# Design review: a nanobody against stage II sporulation protein E

The target is bacterial stage II sporulation protein E, possibly a single domain of it. The site consists mostly of loops, where exposed hydrophobic side chains lie beside acidic residues on neighbouring helices.

Target sequence: MYRMHCAEIWGGTRATNEDLSTRALTASLYSNASEGCKGGDIYYFSVCEADMLTRIAIADVVGHGPDVNRIGRWLYDALAAQVNSHEVGDVLARLNRQVVTECGLKAMTTAAVAGFCFADTQLYISYAGHPPLLLWRQDDQCWRPIELKARLEATNLPLGVMKGIPYDQEQIRLVSGDRLFLYTDGLIEAPDAQGQLFGEERLRAILGQVGNESLLHLKQAVLRAIHEHTGGILTHDDMTLIAIEIN

Starting nanobody: EVQLVESGGGLVQPGGSLRLSCAASGFTISNYLMGWFRQAPGQEREFVALISLSGGKADYSDSAKGRFTISRDNAKNTVYLQMNSLKPEDTGVYFCAALLIENGRVPRDWEFYWGQGTQVTVSS

Structure prediction before any mutation:
């Protein structure tokens, strides 16, 4: 298990199947590109210089063009430049301005950025068009999505679509034993032989069956279920998941 | 059938103005991010302007800023592009585009719906 210390940043776009920990949390993650393709999925962890903020991010470059991996690496570096802010909505707003200015729609990217502040035990979370994080509460043992407050006008759009988009954030208290599950669309968009997608309902059902098991077993159960659903053929997209437990 | 039909293009002298319209049928634009793109011969389509669902926010390419204004009228199911101070480099086919927004999100298999385009020619 890789232990992260203050001022450390860990992540990337390359294939990985690893466990890591910070002062505040333990994580088990998997990321892999579709066969014969370079990946556009991004996974990111950081610990601030004061060892008070752990940041987690996941992103999926879903725009046009052949350079999704290069764009992913550029976005990873842009995330790393903002390691000390726990205003995660502002992080996404700044990233969006950079993506729109530098790349535009061909680098359209869904992202989720979270920060866990050790001092007040608060999780800050914001989305840019990304599937909501799933939260498991130790005391009720049930998985629920973390939803941002709904708006009538489009907010929280994917990065690269439009300048000046506001990014809402939610703040929730977590306690030891609470869990988070982050994923890219490749998991839920995995098709079976008839083209039926795996979908969020199947994902939440698997997580419900194994919610109290180790993070490694949870990761393995999800990956096994997707592998069975597709018949073992994973050519549709990249897949990334991050399972987290608050220490 | 879902359709976007552009109109209002034409021939105009440099410094002139045109107002493009995009009428939608087969769906209501109230749940769509609406935009304009343009394409010169032999070139890729390029972004010109986008407007939010309510019309409260608009975004422009660098070449369009200060000269073009996008607007929408959800009651008339129509999107507009007012183009002022036109230049020869604005010449091209202008396409209306729609992107569905569901519950504040872009669907997982997003794509723009496109109109057929209207020709704009800026020539002295």

All structures and outcomes here come from computation, and none reflects a measured affinity. Numbering runs sequentially along each chain, without an antibody scheme. Each trial places mutations in the incumbent, meaning the best binder design so far.

## CDR2 and the charged residues of CDR3

Trial 1 changes isoleucine 51 to leucine in CDR2 and aspartate 109 to lysine in CDR3. The isoleucine grazes target Met162, and the aspartate has no consistent partner. The variant comes out behind in the prediction and is dropped. It has no reliable placement on the target, which such sparse original contacts do not explain.

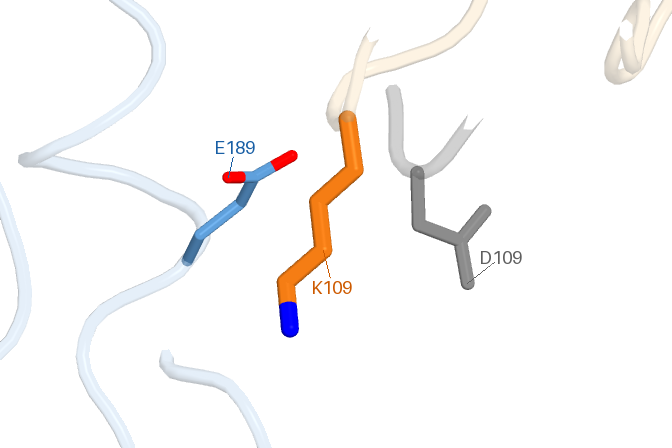
Aspartate 109 to lysine with target Glu189, showing the old side chain in gray, the new in orange and the target in blue. Only one of the repeated predictions is pictured each time, with dashes for its possible hydrogen bonds; only those that persist from model to model count as bonds in the text.

Trial 2 takes serine 54 to threonine and arginine 105 to leucine. The serine hydrogen-bonds to target Glu153, while the arginine forms a salt bridge with target Glu147. The prediction is about level, so the starting design stays. Threonine keeps the hydrogen bond, but leucine only brushes target Gly129. New links may offset the lost bridge: the binder's Gly56 backbone bonds to target Glu153, and binder Asp62 pairs with target Lys163.

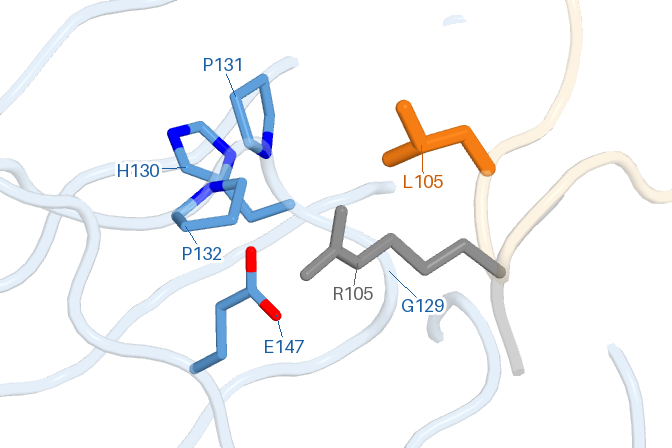
Arginine 105 to leucine, with target Gly129, His130, Pro131, Pro132 and Glu147.

In trial 3, serine 54 to aspartate accompanies glycine 56 to serine. Both original residues meet target Glu153, the glycine only faintly. This variant also finishes about even and is not kept. Aspartate rests against the like-charged Glu153, and the new serine skims target Ala154. The binder shifts, bringing its Leu33, Arg108 and Trp110 against target Val161, Asp237 and Gly63 respectively, which perhaps compensates for the repulsion.

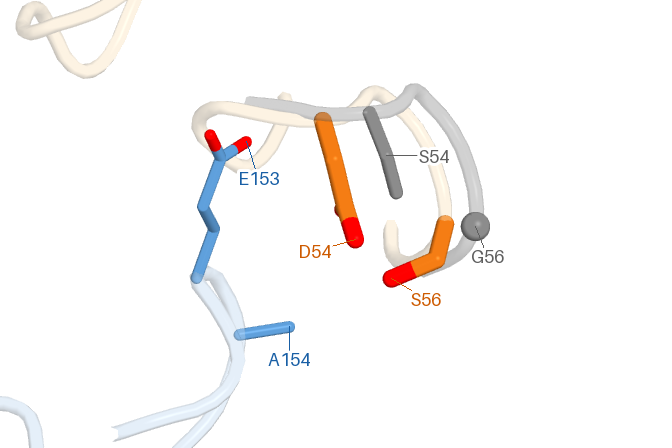
Serine 54 to aspartate and glycine 56 to serine, with target Glu153 and Ala154.

Trial 4 combines leucine 50 to phenylalanine with arginine 108 to glutamate. The leucine lies on target Val161 and Met162, and the arginine against target Glu189. The pair falls behind the incumbent in the prediction. No dependable complex emerges. A rigid ring could crowd the hydrophobic patch, or glutamate could be repelled by its acidic surroundings.

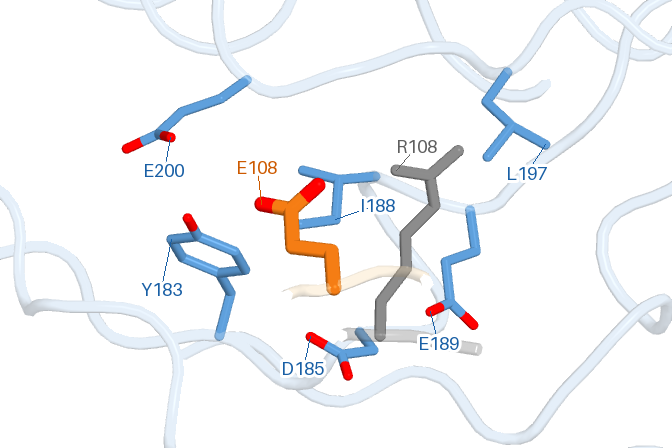
Arginine 108 to glutamate, with target residues including Asp185, Glu189 and Glu200.

The mutations in trial 5 are serine 52 to asparagine and serine 54 to threonine. The first serine lightly touches target Glu153 and Met162, and the second hydrogen-bonds to that glutamate. The design comes out behind, with its position on the target uncertain. Since threonine is tolerated in trial 2, suspicion falls on asparagine, which may need more room than position 52 offers.

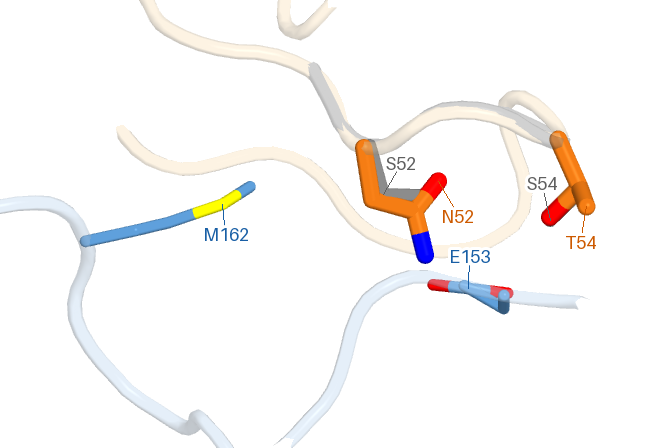
Serine 52 to asparagine and serine 54 to threonine, overlaid on the earlier design's pose, with target Glu153 and Met162.

Trial 6 changes lysine 57 to asparagine and tryptophan 110 to threonine. The lysine bonds to the backbone of target Gly164, and the tryptophan leans on target Met108. Again the prediction puts the variant behind the starting design. It cannot be placed with confidence. Both replacements are shorter, so lost reach and lost hydrophobic cover are each plausible causes.

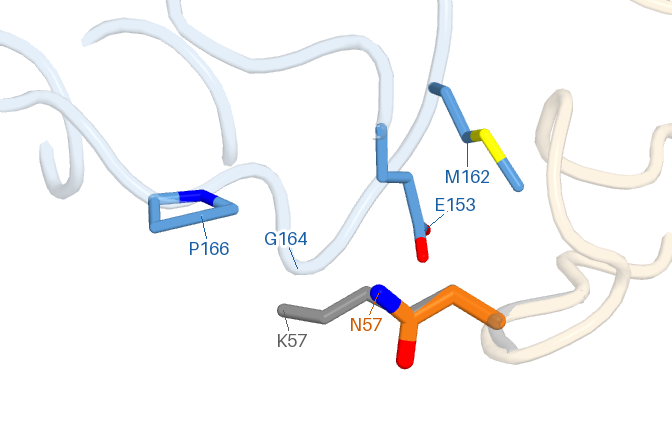
Lysine 57 to asparagine, overlaid on the earlier design's pose, with target Glu153, Met162, Gly164 and Pro166.

Trial 7 pairs serine 54 to lysine with alanine 58 to phenylalanine. The serine bonds to target Glu153, while the alanine just reaches target Met162. The result is roughly a tie, and the incumbent stands. Lysine lies along Glu153, which gains a hydrogen bond from the binder's Gly56 backbone, possibly replacing the serine's. Phenylalanine makes no more of Met162 than alanine does.

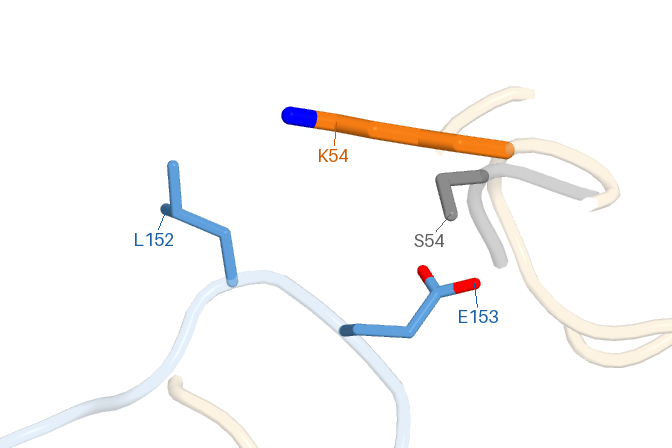
Serine 54 to lysine, with target Leu152 and Glu153.

## The target loops around Gly129, Glu153 and Lys163

Trial 8 introduces leucine 53 to tyrosine and glycine 104 to asparagine. The old residues make glancing contact with target Leu152 and Asn156 respectively. This design comes out far ahead in the prediction and becomes the incumbent.

Tyrosine brushes target Glu153, Ala154 and Leu157, and asparagine grazes target Gly129 and His130. The firmer gains lie elsewhere in CDR3: binder Ile101 settles on target Pro158, binder Arg105 forms a salt bridge with target Glu200, and a backbone hydrogen bond joins binder Trp110 to target His64. The mutations may help the loop sit better, though neither can be credited alone.

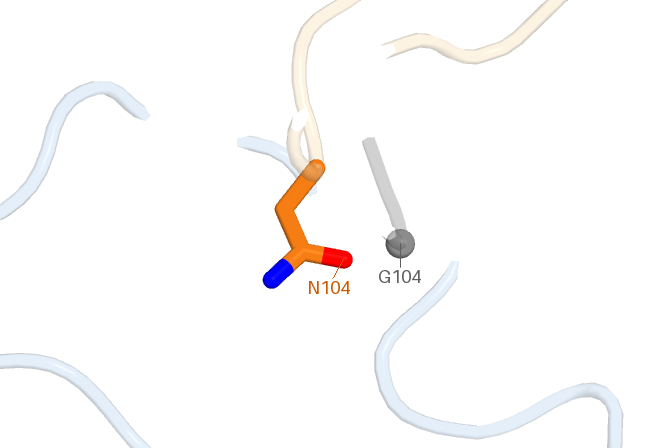
Glycine 104 to asparagine, with no target residue near enough to draw.

Trial 9 makes serine 54 to glycine and aspartate 59 to leucine on that background. The serine still bonds to target Glu153. The aspartate lies against target Met162 and Lys163, hydrogen-bonding to the latter's backbone. The variant lands far behind and is discarded. No trustworthy arrangement results, plausibly because neither new side chain can form a hydrogen bond.

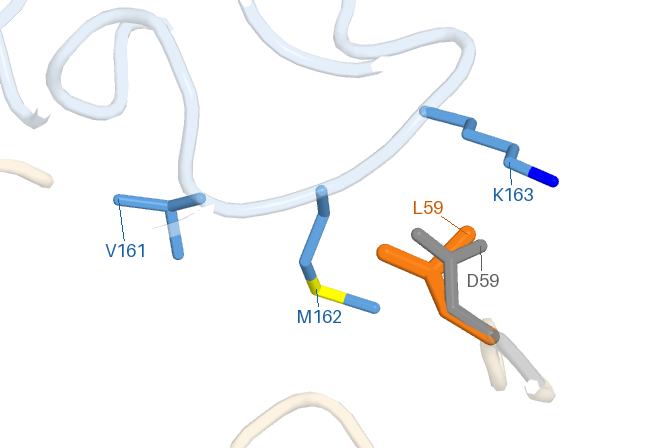
Aspartate 59 to leucine, overlaid on the earlier design's pose, with target Val161, Met162 and Lys163.

Trial 10 returns asparagine 104 to glycine and changes tryptophan 110 to phenylalanine. The asparagine skims target Gly129 and His130. The tryptophan now covers target Val62, His64, Leu105 and Met108, besides its backbone bond to His64. In the prediction, this pair comes out behind. Glycine makes a backbone-to-backbone hydrogen bond with Gly129, but phenylalanine keeps only Met108, and binder Phe112 leaves target Leu105. The reduced hydrophobic coverage probably outweighs the new bond.

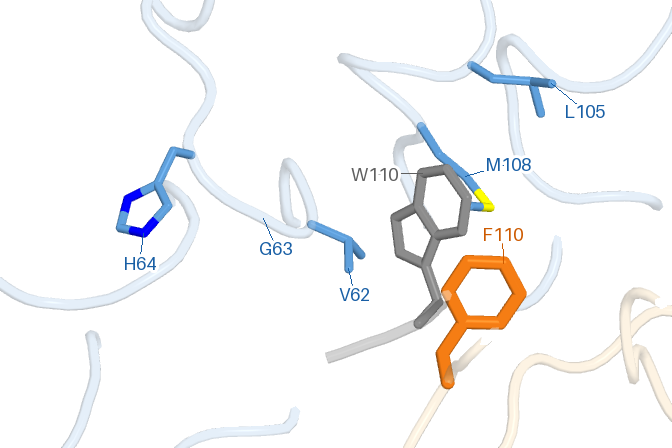
Tryptophan 110 to phenylalanine, with target Val62, Gly63, His64, Leu105 and Met108.

In trial 11, serine 54 to tryptophan joins lysine 57 to arginine. The serine bonds to target Glu153. The lysine runs along target Met162, Gly164 and Ile165 and bonds to the backbone of target Lys163. The variant comes out ahead, and both mutations carry forward.

Tryptophan rests on target Leu152, bonds to its backbone and adds a backbone hydrogen bond with Glu153. Arginine bonds to the Gly164 backbone and reaches target Pro166. Binder Ile101 gains target Leu157, although binder Trp110 loses its bond to target His64. Large side chains that also donate hydrogen bonds appear to suit this exposed loop.

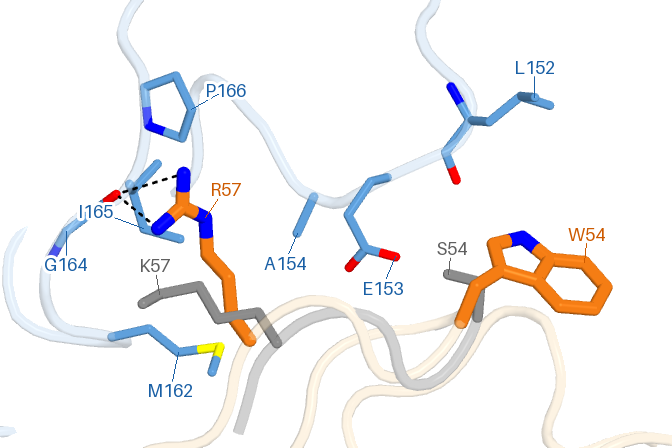
Serine 54 to tryptophan and lysine 57 to arginine, with target residues including Leu152, Glu153, Gly164 and Pro166.

## The acidic patch

Trial 12 changes arginine 105 to leucine and arginine 108 to histidine. In the incumbent, the first arginine touches target Pro131 and forms salt bridges with target Asp185 and Glu200. The second bridges target Asp60 and Asp237. The prediction leaves this variant far behind, without a credible placement. Losing positive charge over an acidic surface is the likely cause. The same leucine is tolerated in trial 2, where arginine has a different partner, so either that position has grown in importance or histidine accounts for much of the loss.

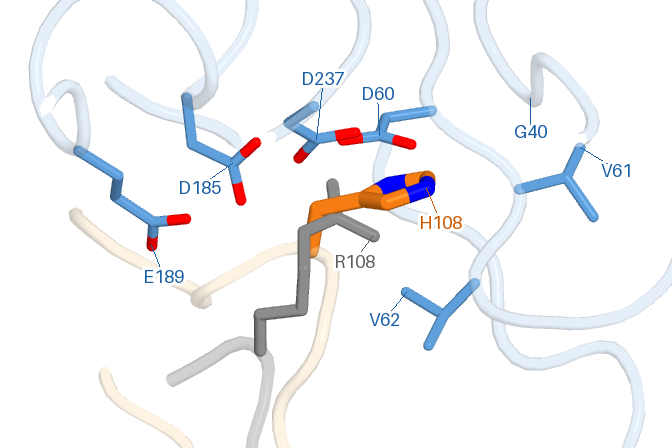
Arginine 108 to histidine, with target residues including Asp60, Asp185, Glu189 and Asp237.

## The Glu153 loop and the hydrophobic surface at target Met108

Trial 13 reverts tyrosine 53 to leucine and tryptophan 54 to serine. The tyrosine now sits against target Ala154, and the tryptophan engages target Leu152 and Glu153. The design comes out far behind, so both aromatics stay. Leucine scarcely reaches Leu152, while serine recovers its Glu153 bond. Binder Ser52 and Trp110 gain target Ala154 and Leu105 respectively, and binder Lys65 moves away from the like-charged target Lys163. However, binder Leu50 loses target Val161 and Met162, suggesting that the aromatic pair helps position the rest of CDR2.

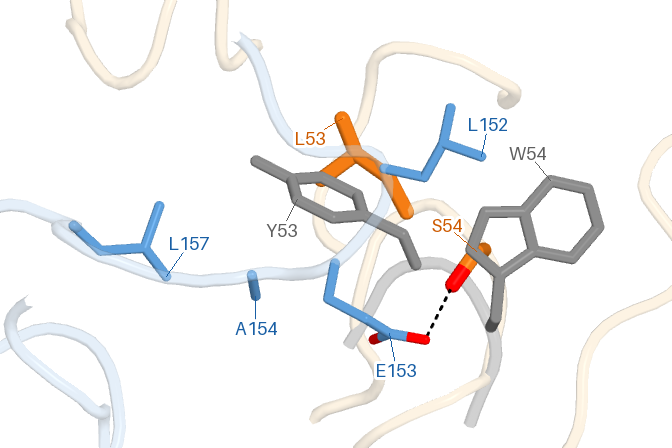
Tyrosine 53 to leucine and tryptophan 54 to serine, with target Leu152, Glu153, Ala154 and Leu157.

Trial 14 combines glycine 56 to isoleucine with valine 106 to leucine. The glycine grazes target Glu153, and the valine contacts target Met108. The pair comes out ahead in the prediction and is kept.

Isoleucine lies against Glu153 and makes a backbone hydrogen bond to it, as binder Tyr53 now does too. Leucine spans target Val62, Met108 and Pro158. Binder Leu33 replaces Ile101 against target Leu157, and binder Asn104 loses contact with target Asn156. Fuller packing at either mutated position could explain the gain.

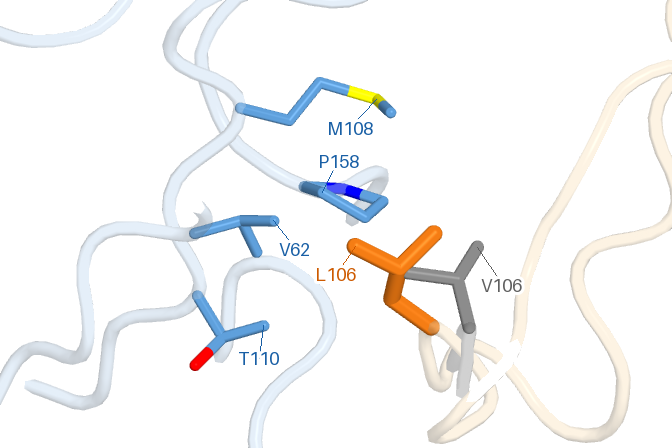
Valine 106 to leucine, with target Val62, Met108, Thr110 and Pro158.

## The whole interface

The design from trial 14 is the best overall, far ahead of the start and with a confidently predicted interface. Its new residues are Tyr53, Trp54, Ile56, Arg57, Asn104 and Leu106.

Final nanobody: EVQLVESGGGLVQPGGSLRLSCAASGFTISNYLMGWFRQAPGQEREFVALISYWGIRADYSDSAKGRFTISRDNAKNTVYLQMNSLKPEDTGVYFCAALLIENNRLPRDWEFYWGQGTQVTVSS

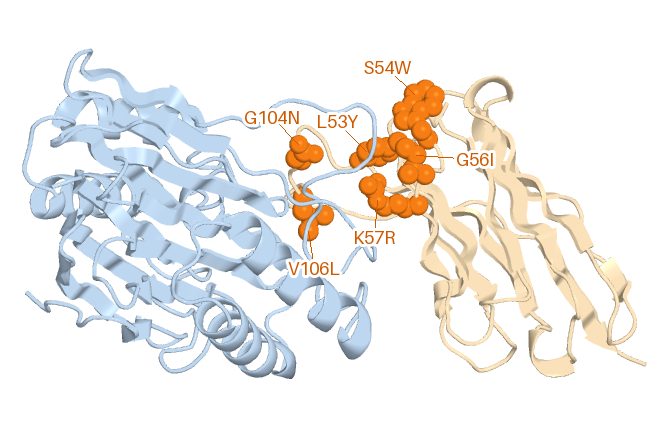
The final complex, with the target pale blue, the binder pale orange and side chains that differ from the start as orange spheres.

In the binder's CDR2, the predictions favor aromatics at 53 and 54 and an aliphatic residue at 56, gathered around target Leu152, Glu153 and Ala154. They also favor leucine at 50 against target Val161 and Met162, a small polar residue at 52, and arginine at 57 and aspartate at 59 to bond with the target's backbone.

In CDR3, they favor arginines at 105 and 108 facing the acidic patch. Hydrophobic Ile101, Leu106, Trp110 and Phe112 cover the target surface formed by Val62, Leu105, Met108 and Pro158. Binder Asn104 is retained, but its own role is unclear.

Because every trial pairs mutations, these preferences remain inferences. The predictions argue against stripping positive charge from CDR3, shrinking binder Trp110, or removing the hydrogen-bonding side chains at binder positions 54 and 59 together.